# Nanobody substitutions against Gem-associated protein 7

Target, Gem-associated protein 7 from *Caenorhabditis*: MSSSNEQEEQNRRAVLRARYLSFLQKAANKPATVEMCEKTKVTATIKAFQLSSDHVIVENLSTPIGVLDRAVLRSSDIVKINLENNNS

Starting nanobody, numbered sequentially along the chain: QVQLQESGGGLVQAGGSLRLSCAASGSSISNYNVGWYRQAPGKEREFVAAIRSSGGTRYRDSVKGRFTISRDNAKNTVYLQMNSLKPEDTAVYYCAAHDVRSPFFRFYWGQGTQVTVSS

Predicted starting complex, target first:
Amino acid sequence: MSSSNEQEEQNRRAVLRARYLSFLQKAANKPATVEMCEKTKVTATIKAFQLSSDHVIVENLSTPIGVLDRAVLRSSDIVKINLENNNS
Amino acid sequence: QVQLQESGGGLVQAGGSLRLSCAASGSSISNYNVGWYRQAPGKEREFVAAIRSSGGTRYRDSVKGRFTISRDNAKNTVYLQMNSLKPEDTAVYYCAAHDVRSPFFRFYWGQGTQVTVSS
């Protein structure tokens, strides 16, 4: 159990977080399909990411039971995010 | 936090009727949009019907005219009246609720109730 092993894990987590933040910056103001926990699929426009809480601010959240003009998603409830143009 | 419990499922002949109940506890259902969903074996969970806290309703096309969703806030319960049942209506039926007051989007799900329609 060495400090270099913990440093390698810390570096790996930092890389993954940086990739997630970079993705969210590129996804800003684009329509997205968001798969939530328990197979709940929604569509929304991603507006902001709050670093301290890992909250994702969205607009025009379209759900199976209605549309919300503005909503907050918890990152822990998100399974994956697909952007509208991932095929082009 | 709202807790949901479905009831009223069972075995019924084609052409028959069932009334499902979604009883809420821990919070007033009047503050929630509520929907019914169903899942048949080997298929994805699909939308059936929804009722907004304001009373507006929405239905899957295949159940329009046969199913009616309703709300009784005094009993803290949402109902799904299912008429003219068909074998393809066989599934586990789930109710789900979303708190319209919260800025945080999350569904709260019940445990489900089995509906089986025999020919």

Nothing here is measured: all structures and outcomes are computed predictions.

## The CDR2 and CDR3 loops

Carrying R106K, the nanobody is predicted to bind about as well as the running best, which is the starting design. This CDR3 substitution keeps the positive charge but trades a guanidinium group for an amine. Neither design can be placed reliably on the target, so there are no contacts to compare.

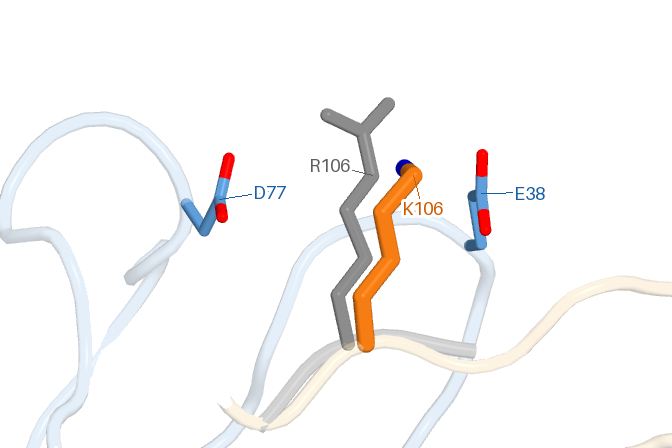
Close-up of R106K, with the old side chain in gray, the new one in orange, and target residues Glu38 and Asp77 in blue. In every panel, a dashed line is a polar contact in that particular model; the discussion ignores those that don't recur across predictions.

Against the running best, R58V likely ties on predicted binding. A short, branched hydrophobic side chain replaces a long, charged one in CDR2, and the binding mode stays uncertain.

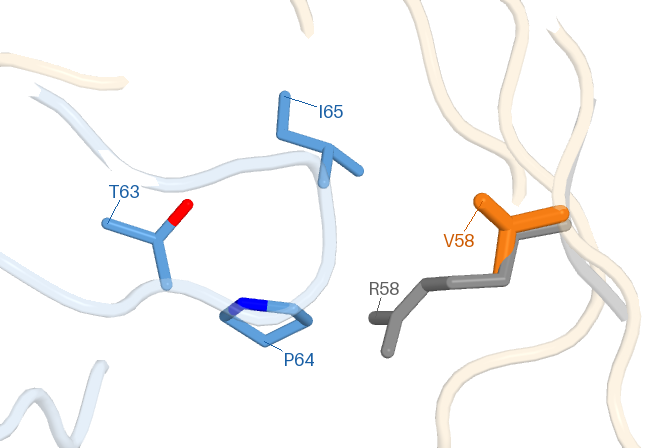
R58V with target residues Thr63, Pro64 and Ile65.

Under F105N, predicted affinity for the target goes down. CDR3 exchanges an aromatic ring for a small polar amide. Lost hydrophobic surface is a plausible cause, though no dependable contacts are available to confirm it.

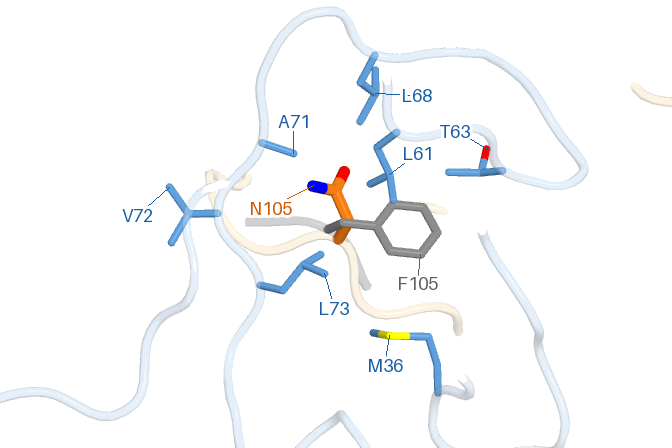
F105N with target residues including Met36, Leu61 and Leu73.

Candidate H98G is predicted to be affinity-lowering. Glycine removes the side chain and makes the CDR3 backbone more flexible. Either effect could matter, and the modelled complexes are too uncertain to separate them.

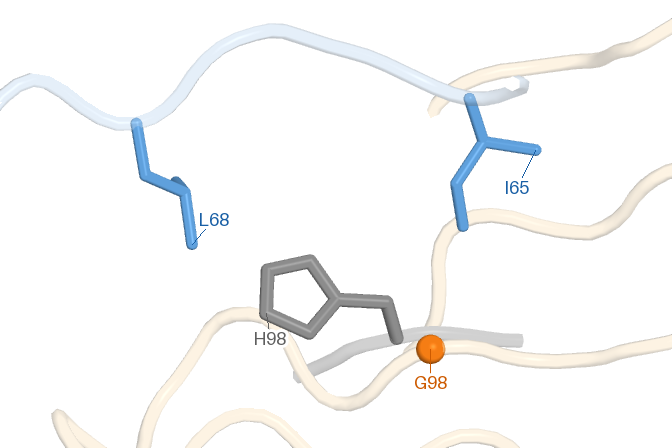
H98G with target residues Ile65 and Leu68.

Carrying R58I, the nanobody is expected to bind no differently from the running best. Isoleucine offers more hydrophobic bulk than valine, yet it too leaves the nanobody without a well-defined position on the target.

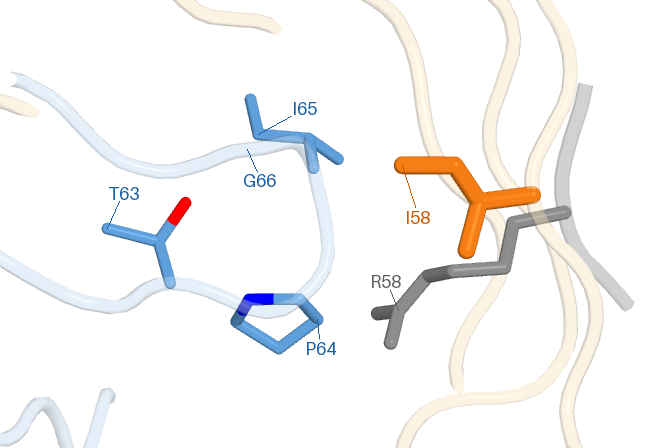
R58I with target residues Thr63 through Gly66.

Against the running best, F105T likely loses on predicted binding. The geometry is again unresolved. Threonine and asparagine differ in shape, but both are smaller and more polar than phenylalanine, which suggests that this position needs a large nonpolar group.

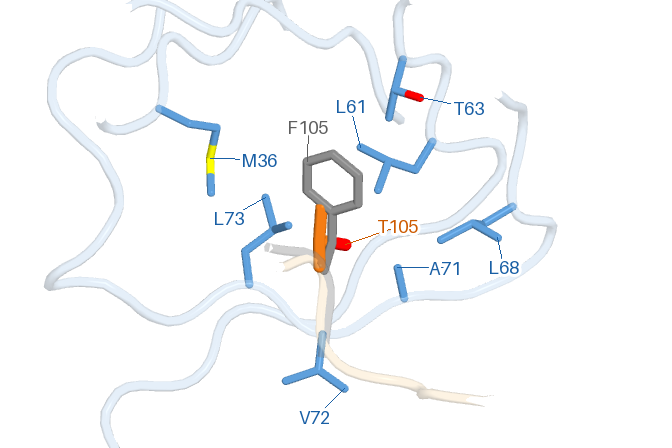
F105T with target residues including Met36, Leu61 and Leu73.

Under R58K, computed affinity holds steady, and the docking remains unclear. Keeping the charge fares much like removing it. No substitution has been kept so far, and the starting design is still the running best.

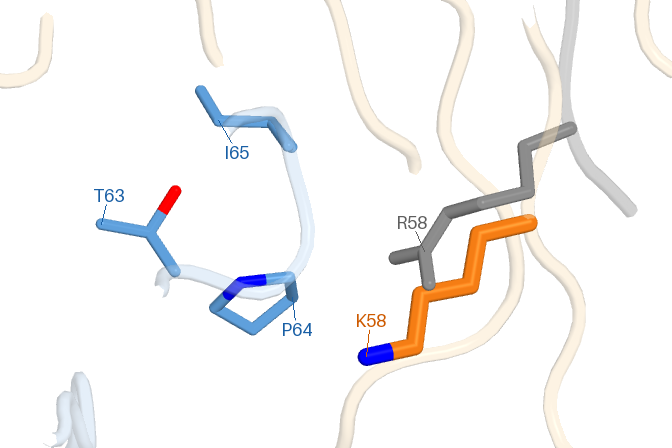
R58K with target residues Thr63, Pro64 and Ile65.

Candidate H98M is predicted to be strongly affinity-enhancing and becomes the running best. Where the His98 design has no trustworthy placement, this one has a defined interface, with nanobody Met98 lying against target Ile65, Gly66 and Leu68. A flexible, nonpolar methionine probably fits this hydrophobic patch better than a polar imidazole does. That reading also fits glycine, which has no side chain to cover the patch.

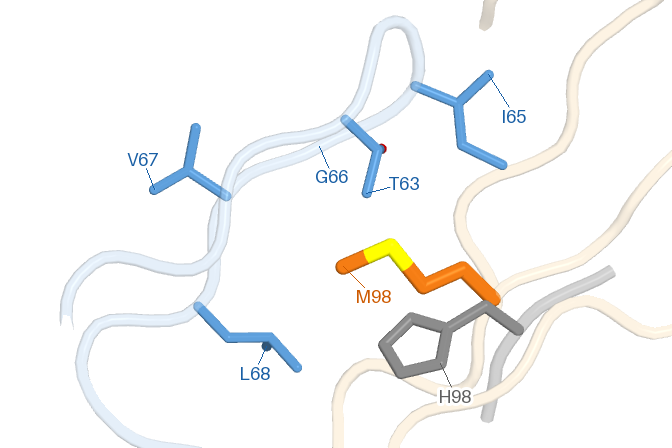
H98M with target residues Thr63, Ile65, Gly66, Val67 and Leu68.

## CDR3 along the target's Val72 strand

Carrying F104W, the nanobody is predicted to bind much like the running best, so Phe104 stays. Either ring rests against target His55, Val72 and Arg74, and the larger indole finds no new partner. Nearby, nanobody Arg106 gains a salt bridge to target Asp77 but also approaches the positively charged target Arg74. These effects may offset each other.

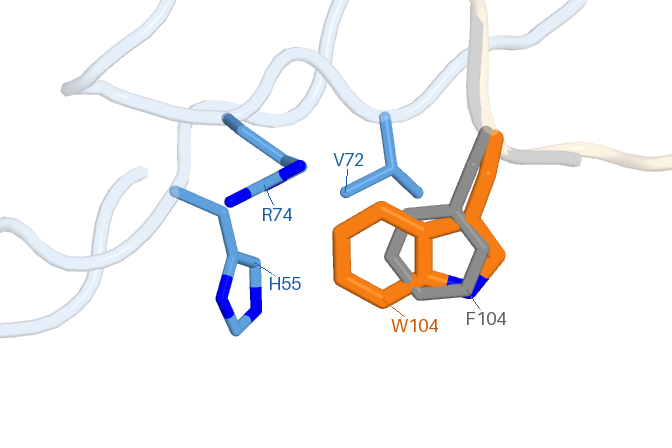
F104W with target residues His55, Val72 and Arg74.

Against the running best, P103R is a likely tie in modelled binding and is not kept. Proline and arginine both make a main-chain hydrogen bond with the backbone of target Val72. A contact that does not involve the side chain may explain why such different residues serve equally well.

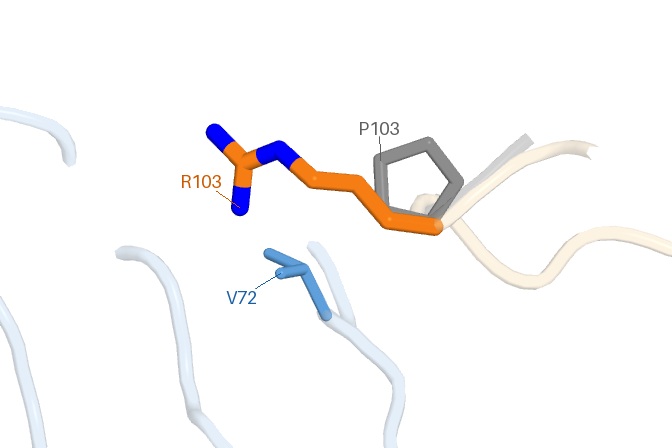
P103R with target residue Val72.

## Around the target's Pro64–Ile65 loop

Under A96Y, predicted affinity drops sharply. Nanobody Ala96, at the base of CDR3, only grazes target Ile65, and with tyrosine the complex is no longer reliably defined. A light contact need not mean spare room: the large ring probably crowds the target loop or the nanobody's own neighbouring side chains.

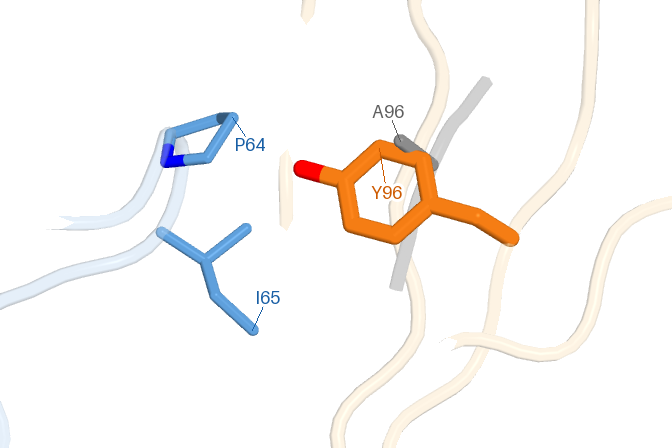
A96Y with target residues Pro64 and Ile65.

Candidate A50I is predicted to be strongly affinity-lowering. In the running best, Ala50 of CDR2 sits against target Ile65, whereas the isoleucine variant has no dependable binding mode. Although isoleucine suits a hydrophobic partner chemically, its branched bulk probably takes up space that the target loop needs. Both alanines are retained.

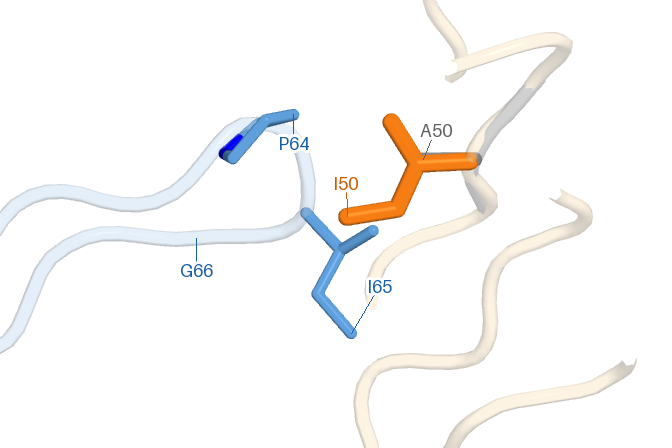
A50I laid onto the earlier design's pose, with target residues Pro64, Ile65 and Gly66.

Carrying R58H, the nanobody is expected to bind about as tightly as the running best, which stays unchanged. Nanobody Arg58 donates a hydrogen bond to the backbone of target Pro64, while the shorter histidine merely brushes that residue. The bond appears to contribute little, consistent with the earlier ties at this position.

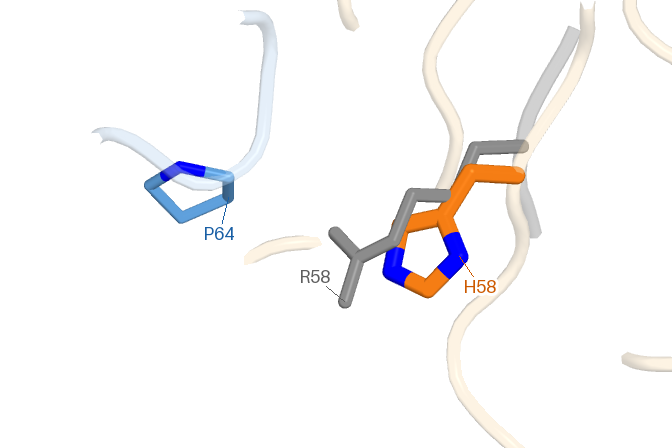
R58H with target residue Pro64.

Against the running best, D99L likely wins on predicted binding, and it is carried forward with H98M. Asp99 in CDR3 has no consistent target contact, and leucine makes only a glancing one with target Leu68. Elsewhere, nanobody Met98 gains packing against target Thr63, and framework Trp109 gains a hydrogen bond to the backbone of target Glu38. Nanobody Phe105 loses its contact with target Leu68. The benefit may come from removing a charge beside a hydrophobic surface and letting CDR3 resettle, more than from leucine's own contact.

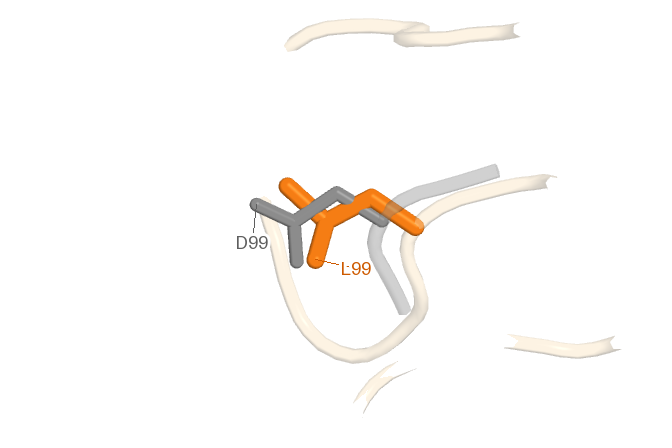
D99L, with no target residue close enough to be drawn.

Under V34I, modelled affinity is essentially unchanged, and Val34 stays. Both side chains at this CDR1 position are only marginally in contact with target Ile65. Nanobody Met98 picks up a contact with target Val67, but that addition brings no evident advantage.

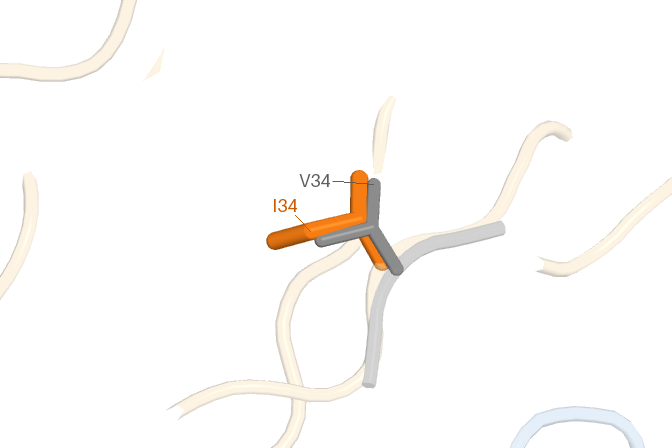
V34I, with no target residue near enough to appear.

## CDR3 across the target's strands

Candidate R106H is predicted to lower affinity greatly. Nanobody Arg106 lies close to the like-charged target Arg74, while histidine makes only slight contact with target Asp77. Nanobody Met98 also loses target Thr63, and nanobody Phe105 regains target Leu68, reversing part of the shift seen with D99L. That rearrangement may outweigh any relief from repulsion, though the contacts do not fully explain so large a loss. A long, positive side chain may be what matters, since lysine is tolerated in the poorly defined starting complex.

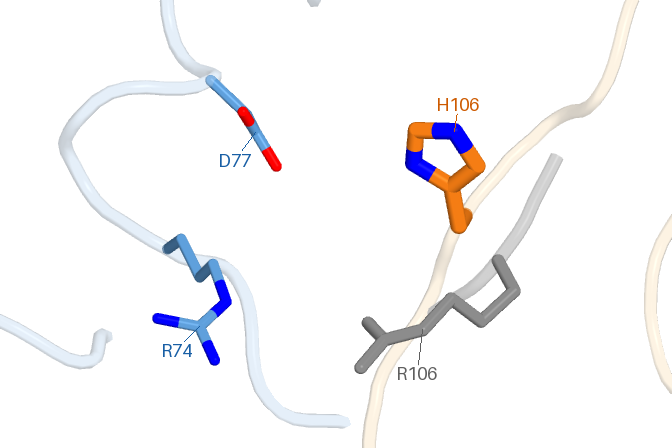
R106H with target residues Arg74 and Asp77.

Carrying F105L, the nanobody is predicted to be a far weaker binder than the running best. Its Phe105 nestles among target Met36, Thr40, Val42, Leu61, Thr63 and Leu73. Leucine keeps the backbone hydrogen bond with target Val72 but reaches only Leu61 and Leu73 of that pocket. Nanobody Met98 also loses target Thr63 and Leu68, and nanobody Trp109 loses its hydrogen bond to target Glu38. New packing, of nanobody Phe107 against target Val42 and of Trp109 against Glu38, does not compensate. Together with the asparagine and threonine results, this suggests that the pocket needs the ring's size and shape as well as its hydrophobicity.

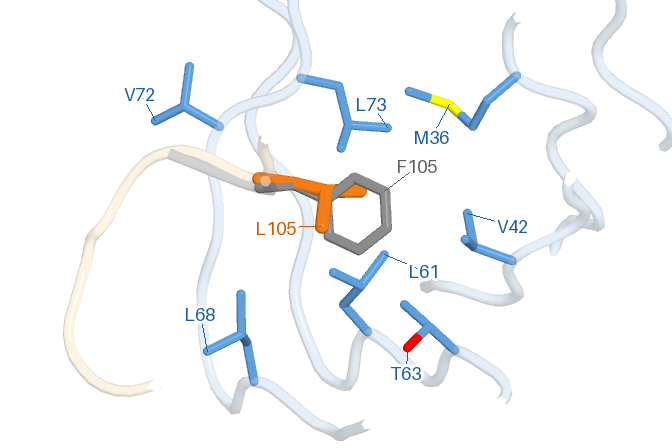
F105L with target residues including Met36, Val42, Leu61, Thr63 and Leu73.

## The interface as a whole

The best design overall is H98M/D99L: QVQLQESGGGLVQAGGSLRLSCAASGSSISNYNVGWYRQAPGKEREFVAAIRSSGGTRYRDSVKGRFTISRDNAKNTVYLQMNSLKPEDTAVYYCAAMLVRSPFFRFYWGQGTQVTVSS

It is predicted to bind far better than the starting nanobody, with moderate confidence in the modelled interface.

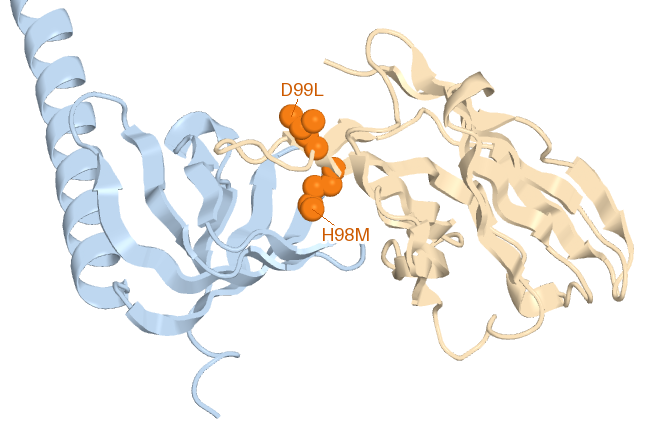
The whole final complex, with the target in pale blue, the nanobody in pale orange, and the side chains changed by H98M/D99L as orange spheres.

The predictions favor a hydrophobic CDR3 laid across the target's strands. Nanobody position 105 is best served by phenylalanine, which fills the pocket around target Leu61 and Leu73. Position 98 favors methionine, which spans target Thr63, Ile65, Gly66 and Leu68, and position 99 prefers leucine to aspartate. The backbones of nanobody residues 103 and 105 pair with target Val72. Position 103 accepts proline or arginine, and position 104 accepts phenylalanine or tryptophan.

The target's Pro64–Ile65 loop is cradled by nanobody Tyr37, Phe47, Ala50 and Phe107, with a hydrogen bond from nanobody Asn33. In the framework, Trp109 hydrogen-bonds to target Glu38 and Thr40, and Glu44 forms a salt bridge with target Lys41. Of these nanobody residues only Ala50 is tested by substitution, so the importance of the rest is inferred from contacts alone.

The predictions favor keeping nanobody positions 50 and 96 small and position 106 long and positive, while the substitutions tried at 34 and 58 make little difference. They argue against crowding target Ile65, placing glycine at 98 or histidine at 106, and replacing the Phe105 ring with a smaller side chain, even a hydrophobic one.